The target was a protein containing the C-terminal domain of Tdi1, an immunity protein of the bacterial type VI secretion system. The site lay across its helices, a short strand and several loops, and the binder was a nanobody.

Target sequence, possibly one domain of the protein: MQEPELDFQHVLEQWSPLISGPVKPIGMSAFGDIYFLRPDGTVHVLDVLEGAVRHVAESETAFGAYMNSQEWLDANLMPEVVWQLHRRGLVRSPGQVFGFAPHPAFVGKIAPETAMVLDAVVWHSICSQLVGPNANSQA

Starting nanobody: QVQLVESGGGLVQAGDSLRLSCAASGRTFDVAAMGWFRQAPGKERERVASIKLDNGRTDYADSVKGRFTISRDNAKRTLYLQMNTLKPEDTAVYYCAARVRGQWSYWGQGTQVTVSS

A model of the two together, with the target as the first chain:
Amino acid sequence: MQEPELDFQHVLEQWSPLISGPVKPIGMSAFGDIYFLRPDGTVHVLDVLEGAVRHVAESETAFGAYMNSQEWLDANLMPEVVWQLHRRGLVRSPGQVFGFAPHPAFVGKIAPETAMVLDAVVWHSICSQLVGPNANSQA
Amino acid sequence: QVQLVESGGGLVQAGDSLRLSCAASGRTFDVAAMGWFRQAPGKERERVASIKLDNGRTDYADSVKGRFTISRDNAKRTLYLQMNTLKPEDTAVYYCAARVRGQWSYWGQGTQVTVSS
């Protein structure tokens, strides 16, 4: 089994200086949100649509428990939206994510009819320029 | 999972000031931004001001720049809108809202602001 995409370093650098210090990526959502460990053992997420980092769990063990909770999955991974996109025939290959145009933070809603499949690197480049720490416009 | 309750609306005269408050409760840890919207009779709801919770960046509609100020007290989980130099065209129902993952998903009940000449 191959790791489907291993250039997390390149992706995270696009968000500089939003994430400081060493981090260990541990997963990516269908929409490009990156979950990572900090040295103190806490789990955080880079929310790609908001251009922000949020605390998720006190430890990797606690994060594992959340990943077994349907309530947490429903609240955090937008599985209903994924289901809708699959029904439209949108399929991601390794290294790809679902993105939206126009960007949801500027419209204020997730509109599944505007979704597309694109490389994770490309989506992160777009989002970091639009909503990241160095963005010129406000969402 | 997020509850928003506005207060502070009322009837005032043009030129007066008014401060709106919005108390937030529930699961607020994944809220990325908060904002104030307003809707006048017969008009579409419009964004008045917003603030990103991670860095404090604010944004304002052109019609209120220089007159309105959005702020937040993180400890009290309370959002404020200071409205100065009020005009009759500011008359509207004002709503507090919270944005999660690019979507304004949570809304308060609204508070009426009426500015008479």

All structures and outcomes here were computed, and none was measured. Numbering runs sequentially along each chain and follows no antibody scheme.

At the start, all three binding loops (CDR1, CDR2 and CDR3) touched target Glu50. CDR3 also ran along target Gly108 to Ile110, while binder Arg27 paired with target Glu71. Each round mutated the parent, meaning the best nanobody up to that point.

## Round 1: Lys52

Histidine went in place of Lys52, a CDR2 residue that hydrogen-bonded to the backbone of target Glu50. The variant ranked far lower and could not be placed reliably on the target. Histidine, shorter and mostly neutral, probably could not reach that backbone as lysine had.

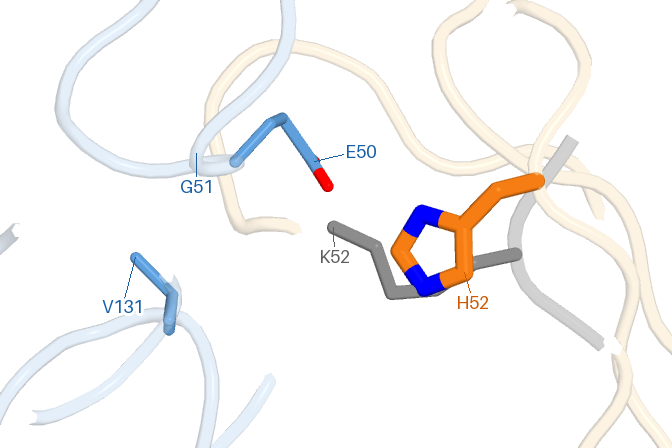
Histidine (orange) in place of Lys52 (gray), with target Glu50, Gly51 and Val131 (blue). Dashes in these pictures mark polar contacts in a single prediction; the text counts only contacts that most of the models share.

## Round 2: Asp54

Asparagine in place of Asp54 neutralized a CDR2 side chain resting against target Ala52. This was predicted to be advantageous, and the variant became the parent. Asn54 kept that contact and hydrogen-bonded to the backbone of target Gly51. Binder Lys52 also reached the backbone of target Val131, and binder Arg99 settled against target Ala105. The amide likely helped because, unlike a carboxylate, it can donate a hydrogen bond to a backbone carbonyl.

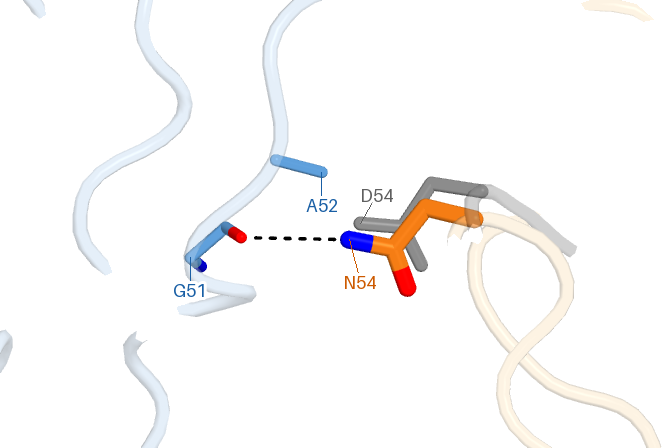
Asparagine in place of Asp54, beside target Gly51 and Ala52.

## Round 3: Ala32, Asn54, Gly102

This round put serine in place of both Ala32 and Asn54, and phenylalanine in place of Gly102. On the target, Ala32 had touched Glu50, Asn54 had met Gly51 and Ala52, and the Gly102 backbone had hydrogen-bonded to Glu50 and Lys109. The combination ranked far lower. Ser32 bonded to Glu50, Ser54 only grazed Ala52, and Phe102 traded its backbone bonds for packing as the nanobody shifted. No single mutation could be blamed.

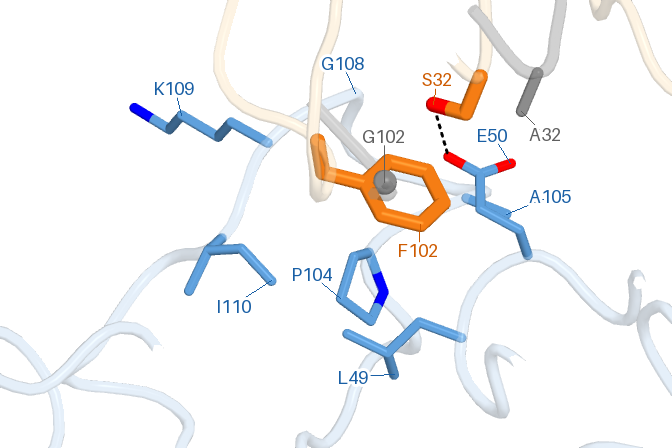
Phenylalanine in place of Gly102 and serine in place of Ala32, near target Leu49, Glu50 and Pro104.

## Round 4: Thr58, Arg101, Trp104

Phenylalanine went in place of both Thr58 and Trp104, with leucine in place of Arg101. Thr58 had no lasting contact, Arg101 had bonded to the backbone of target Ala75 near the like-charged target Arg54, and Trp104 had lain against target Gly108. The set was predicted to be severely damaging, leaving no dependable binding arrangement. Lost CDR3 contacts may have outweighed any relief from charge repulsion.

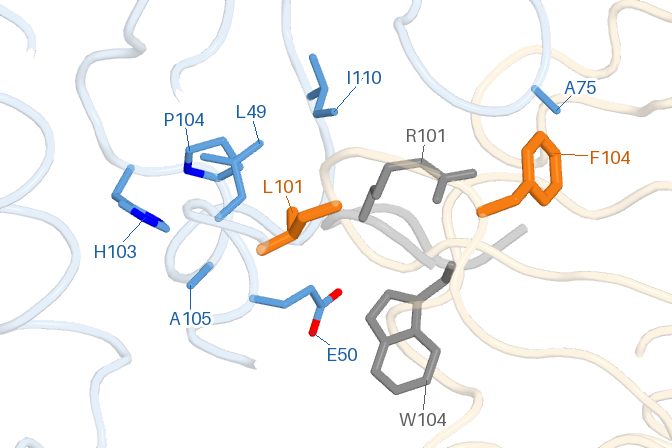
Leucine in place of Arg101 and phenylalanine in place of Trp104, with target Glu50, Ala75 and Ile110.

## Round 5: Gly102

Phenylalanine in place of Gly102 was next tested alone, where the CDR3 backbone bonded to target Glu50 and Lys109. It ranked far below the parent. The ring lodged among target Leu49, Glu50, Pro104, Ala105, Lys109 and Ile110, but the backbone bonds vanished, the nanobody moved, and binder Arg99 lost target Ala105. Hydrophobic packing apparently could not repay those losses. This mutation could by itself account for round 3.

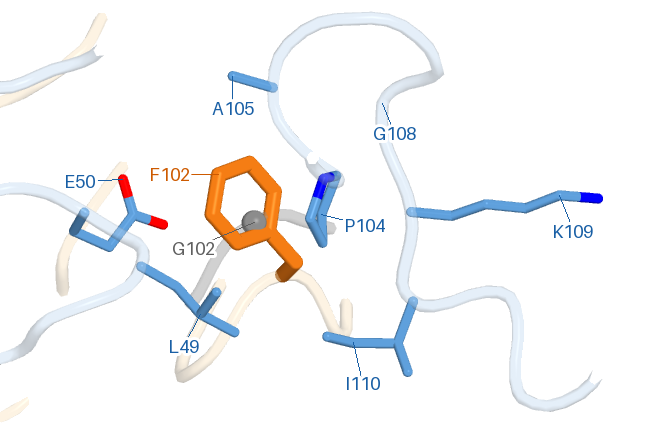
Phenylalanine in place of Gly102, among target Leu49, Glu50, Pro104 and Lys109.

## Round 6: Trp104

Glutamine went in place of Trp104, which rested on target Gly108 and bonded to it backbone to backbone. The mutation was predicted to be very damaging, and the nanobody's placement became uncertain. Glutamine offers the same backbone, so the large ring probably mattered, either by covering Gly108 or by supporting the shape of CDR3.

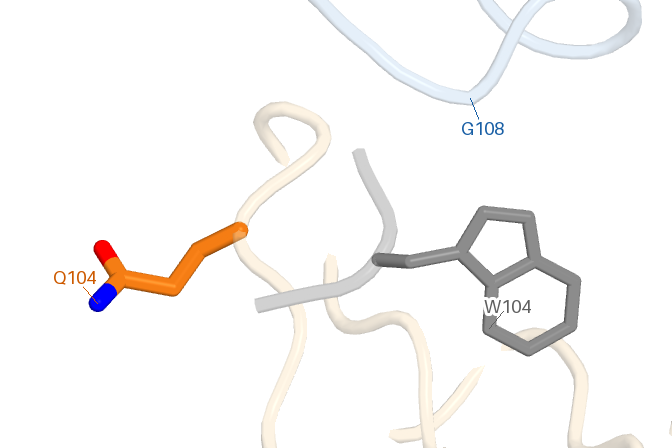
Glutamine in place of Trp104, overlaid on the parent's pose beside target Gly108.

## Round 7: Asn54, Arg99, Arg101

Serine in place of Asn54 came with leucine in place of Arg99 and tyrosine in place of Arg101. On the target, Asn54 had bonded to Gly51, Arg99 had formed a salt bridge with Glu50 and touched Ala105, and Arg101 had bonded to Ala75. The variant ranked much lower, with no credible complex. Removing positive charge near Glu50 was a plausible cause, though not isolated.

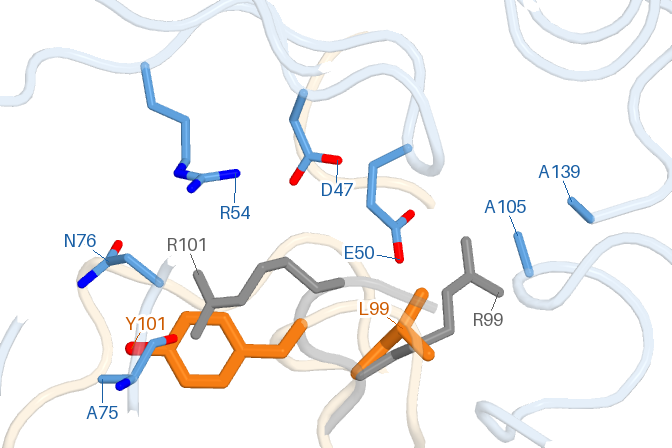
Tyrosine in place of Arg101 and leucine in place of Arg99, overlaid on the parent's pose near target Glu50, Ala75 and Ala105.

## Round 8: Arg57

Serine went in place of Arg57, which in this parent hydrogen-bonded to the backbone of target Ala135. The design ranked lower. Ser57 found no steady partner, and binder Lys52 lost its bond to target Val131. Serine was presumably too short to hold CDR2 against this stretch of the target.

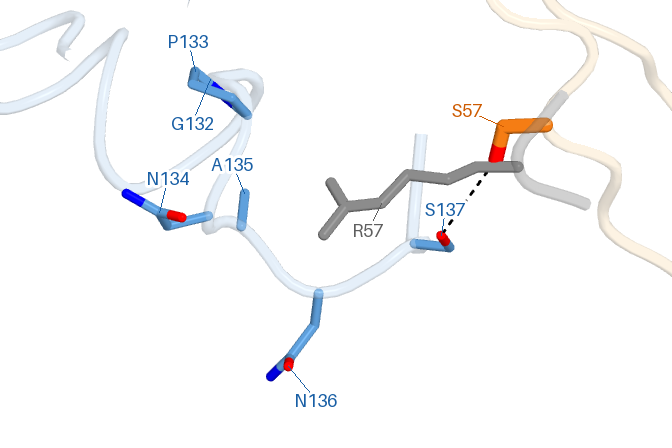
Serine in place of Arg57, beside target Gly132 through Ser137.

## Round 9: Asp30, Arg57, Gly102

The mutations were serine in place of Asp30, lysine in place of Arg57 and phenylalanine in place of Gly102. Asp30 had paired with target Arg54, Arg57 with target Ala135, and Gly102 with target Glu50 and Lys109. Together they were predicted to be strongly damaging. Ser30 scarcely reached Arg54, Lys57 bonded to target Ala139, and the nanobody shifted as Phe102 packed in. The resemblance to round 5 suggested phenylalanine as the main cause.

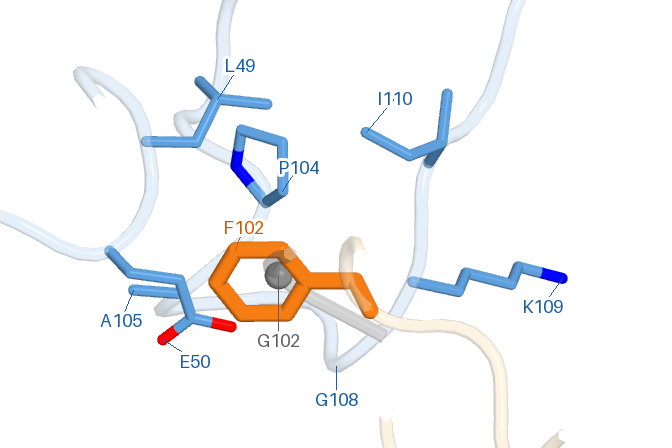
Phenylalanine in place of Gly102, with target Glu50, Ala105, Lys109 and Ile110.

## Round 10: Gly102

Serine in place of Gly102 added a small polar side chain where the backbone met target Glu50 and Lys109. It ranked far lower. Ser102 kept the backbone bonds, added a hydrogen bond to Glu50 and touched target Leu49 and Pro104, while binder Gln103 exchanged its bond to target Ile110 for packing. These contacts did not explain so large a fall.

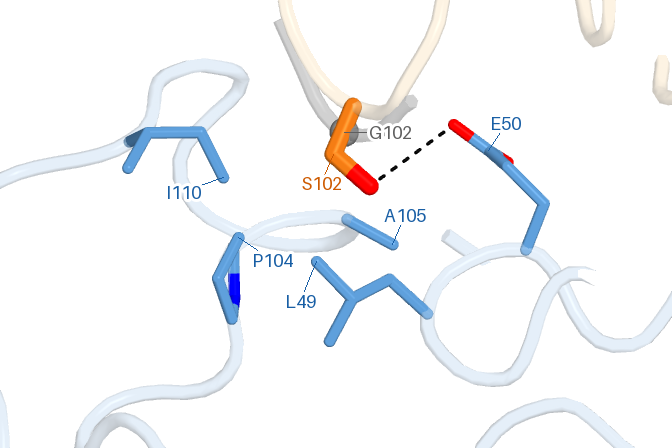
Serine in place of Gly102, near target Leu49, Glu50 and Pro104.

## Round 11: Arg99

Tryptophan went in place of Arg99, the salt-bridge partner of target Glu50 and a hydrogen-bond donor to target Ala105. This was predicted to be highly damaging, and no trustworthy docking emerged. The lost charge pair was a likely reason, although the ring's bulk may have contributed.

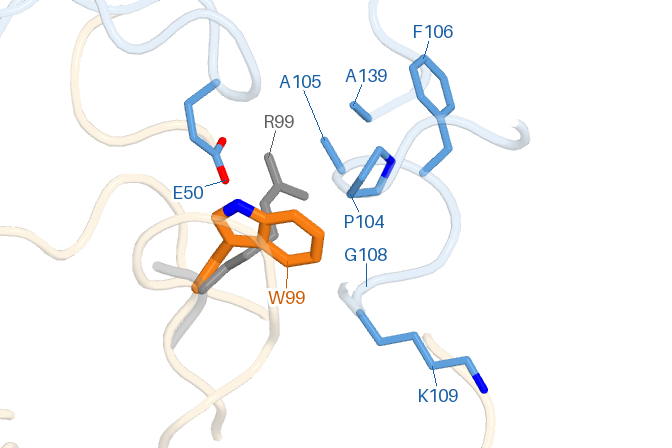
Tryptophan in place of Arg99, overlaid on the parent's pose near target Glu50 and Ala105.

## Round 12: Lys52

Arginine in place of Lys52 altered the side chain bonded to the backbones of target Glu50 and Val131. The mutation was predicted to be tolerated, ranking about level, and the parent was kept. Arg52 made the same bonds. Set beside round 1, this suggested that the position needed a long, positively charged donor.

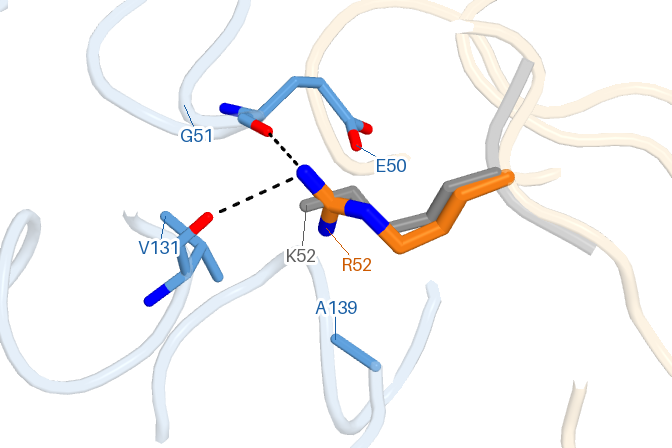
Arginine in place of Lys52, with target Glu50, Gly51 and Val131.

## Round 13: Asp59, Arg99, Gly102

This round combined phenylalanine in place of Asp59, aspartate in place of Arg99 and glutamate in place of Gly102. Asp59 had touched target Gln138, while Arg99 and Gly102 had both engaged target Glu50. The result ranked far lower and had no well-defined position on the target. The new acids were probably repelled by Glu50, though their separate effects were unknown.

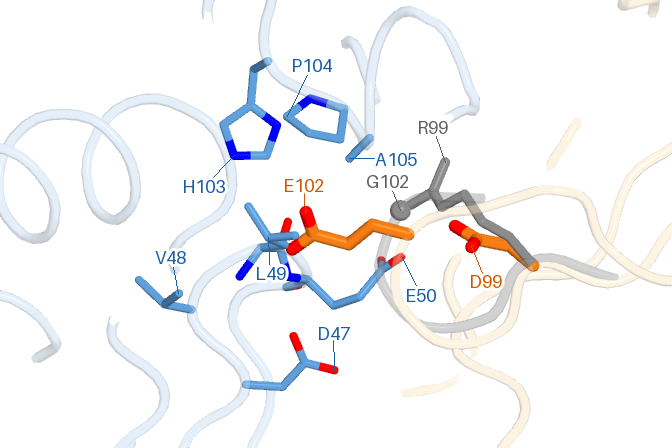
Glutamate in place of Gly102 and aspartate in place of Arg99, overlaid on the parent's pose near target Asp47, Glu50 and Ala105.

## Round 14: Asp30, Lys52, Gly102

Asparagine went in place of Asp30, arginine in place of Lys52 and lysine in place of Gly102. On the target, Asp30 had paired with Arg54, Lys52 had bonded to Glu50 and Val131, and Gly102 to Glu50 and Lys109. The variant ranked higher and became the parent.

Lys102 gave up the Lys109 bond but kept its backbone bond to Glu50, formed a salt bridge with that residue, and lay along target Leu49, Pro104, Ala105 and Val131. Asn30 bonded to the backbone of target Ala75, and Arg52 to those of target Glu50, Gly51 and Gln138. Binder Phe29 gained contacts with target Arg54 and Trp72. Lysine plausibly suited a nonpolar surface beside an acid, offering a flexible carbon chain with a positive tip. Its share of the gain was not isolated, however: only Arg52 had been tested alone, with a neutral result.

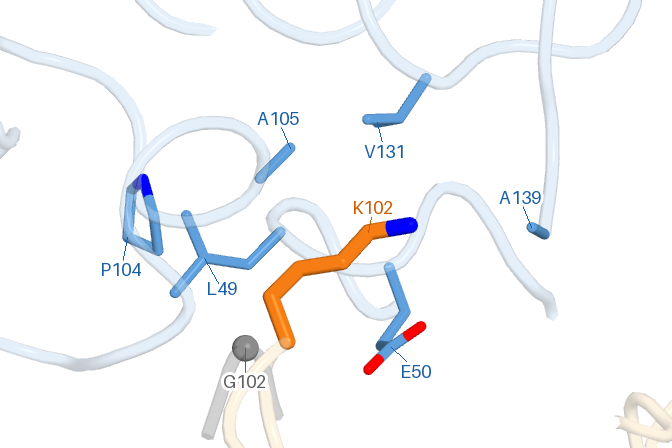
Lysine in place of Gly102, among target Leu49, Glu50, Pro104 and Val131.

## Round 15: Ala32, Arg99, Arg101

Asparagine in place of Ala32 accompanied leucine in place of Arg99 and histidine in place of Arg101. Each old residue had touched target Glu50, and Arg101 had also lain against target Leu49, Met78 and Ile110. The trio was predicted to be severely damaging, with no convincing fit. As in round 7, losing both arginines probably undermined the hold on Glu50.

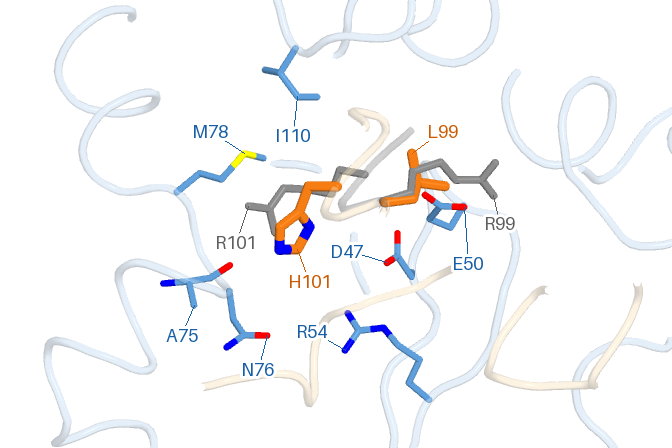
Histidine in place of Arg101 and leucine in place of Arg99, overlaid on the parent's pose near target Glu50, Met78 and Ile110.

## Round 16: Lys102

Proline went in place of Lys102, which held target Glu50 through both side chain and backbone. The variant ranked far lower, and its binding geometry was unresolved. Proline lacks both the charge and the backbone NH, and its ring may also have distorted CDR3.

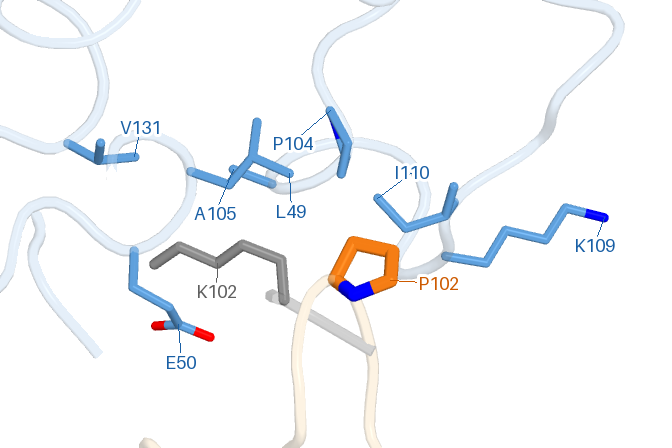
Proline in place of Lys102, overlaid on the parent's pose near target Leu49, Glu50 and Pro104.

## Round 17: Phe29, Lys102, Gln103

Aspartate went in place of Phe29, phenylalanine in place of Lys102 and serine in place of Gln103. On the target, Phe29 had rested against Trp72, Ala75 and Asn76, Lys102 had paired with Glu50, and Gln103 had bonded to the Ile110 backbone. The set was predicted to be very damaging and gave no reliable complex. Phe102 was a suspect after round 5, but the other mutations may have added to the loss.

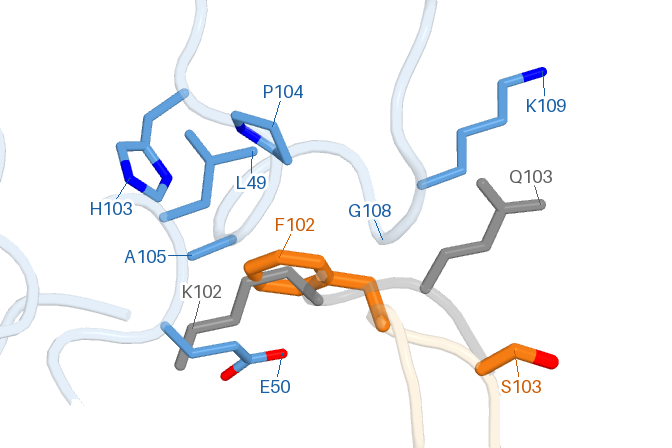
Phenylalanine in place of Lys102 and serine in place of Gln103, with target Glu50, Gly108 and Lys109.

## Round 18: Asn54, Lys102, Gln103

Serine in place of Asn54 came with leucine in place of Lys102 and glutamate in place of Gln103. Asn54 had touched target Ala52, Lys102 had paired with target Glu50, and Gln103 had followed target Gly108 to Ile110. The design ranked far below the parent. Leu102 kept most of the packing without the salt bridge, Glu103 retained only Lys109, and Ser54 made glancing contact. Packing apparently could not replace the lost polar interactions, though the blame could not be divided.

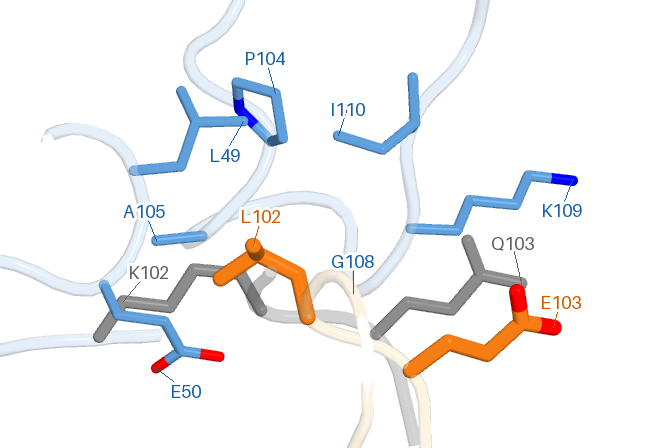
Leucine in place of Lys102 and glutamate in place of Gln103, with target Glu50, Lys109 and Ile110.

## The best design and its lessons

The round 14 design was best overall, carrying Asn30, Arg52, Asn54 and Lys102. It ranked far higher than the start, and its interface was predicted with moderate confidence.

Final nanobody: QVQLVESGGGLVQAGDSLRLSCAASGRTFNVAAMGWFRQAPGKERERVASIRLNNGRTDYADSVKGRFTISRDNAKRTLYLQMNTLKPEDTAVYYCAARVRKQWSYWGQGTQVTVSS

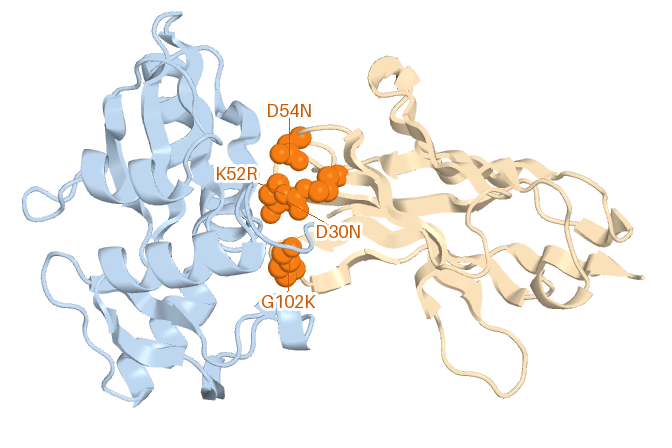
The whole final complex, with the target pale blue, the binder pale orange and the mutated side chains as orange spheres.

The predictions favored long, positive binder side chains around target Glu50: arginine at 99, lysine or arginine at 52, and lysine at 102, the last seen only alongside Asn30 and Arg52. Glycine also served at 102, whereas phenylalanine, serine and proline were each damaging alone, so extra contacts there were no guarantee of improvement. At binder position 54, a neutral amide was preferred to an acid.

Around this core, the predictions favored keeping binder Trp104 and Arg57, although neither held a steady contact in the final model. Binder Phe29 supplied aromatic packing, while Arg101 and Gln103 combined packing with bonds to the target backbone; these were mutated only in combinations, so the case for them was less direct. The changes to avoid were those that shortened the donors reaching the target backbone, removed positive charge near Glu50 or placed acids beside it.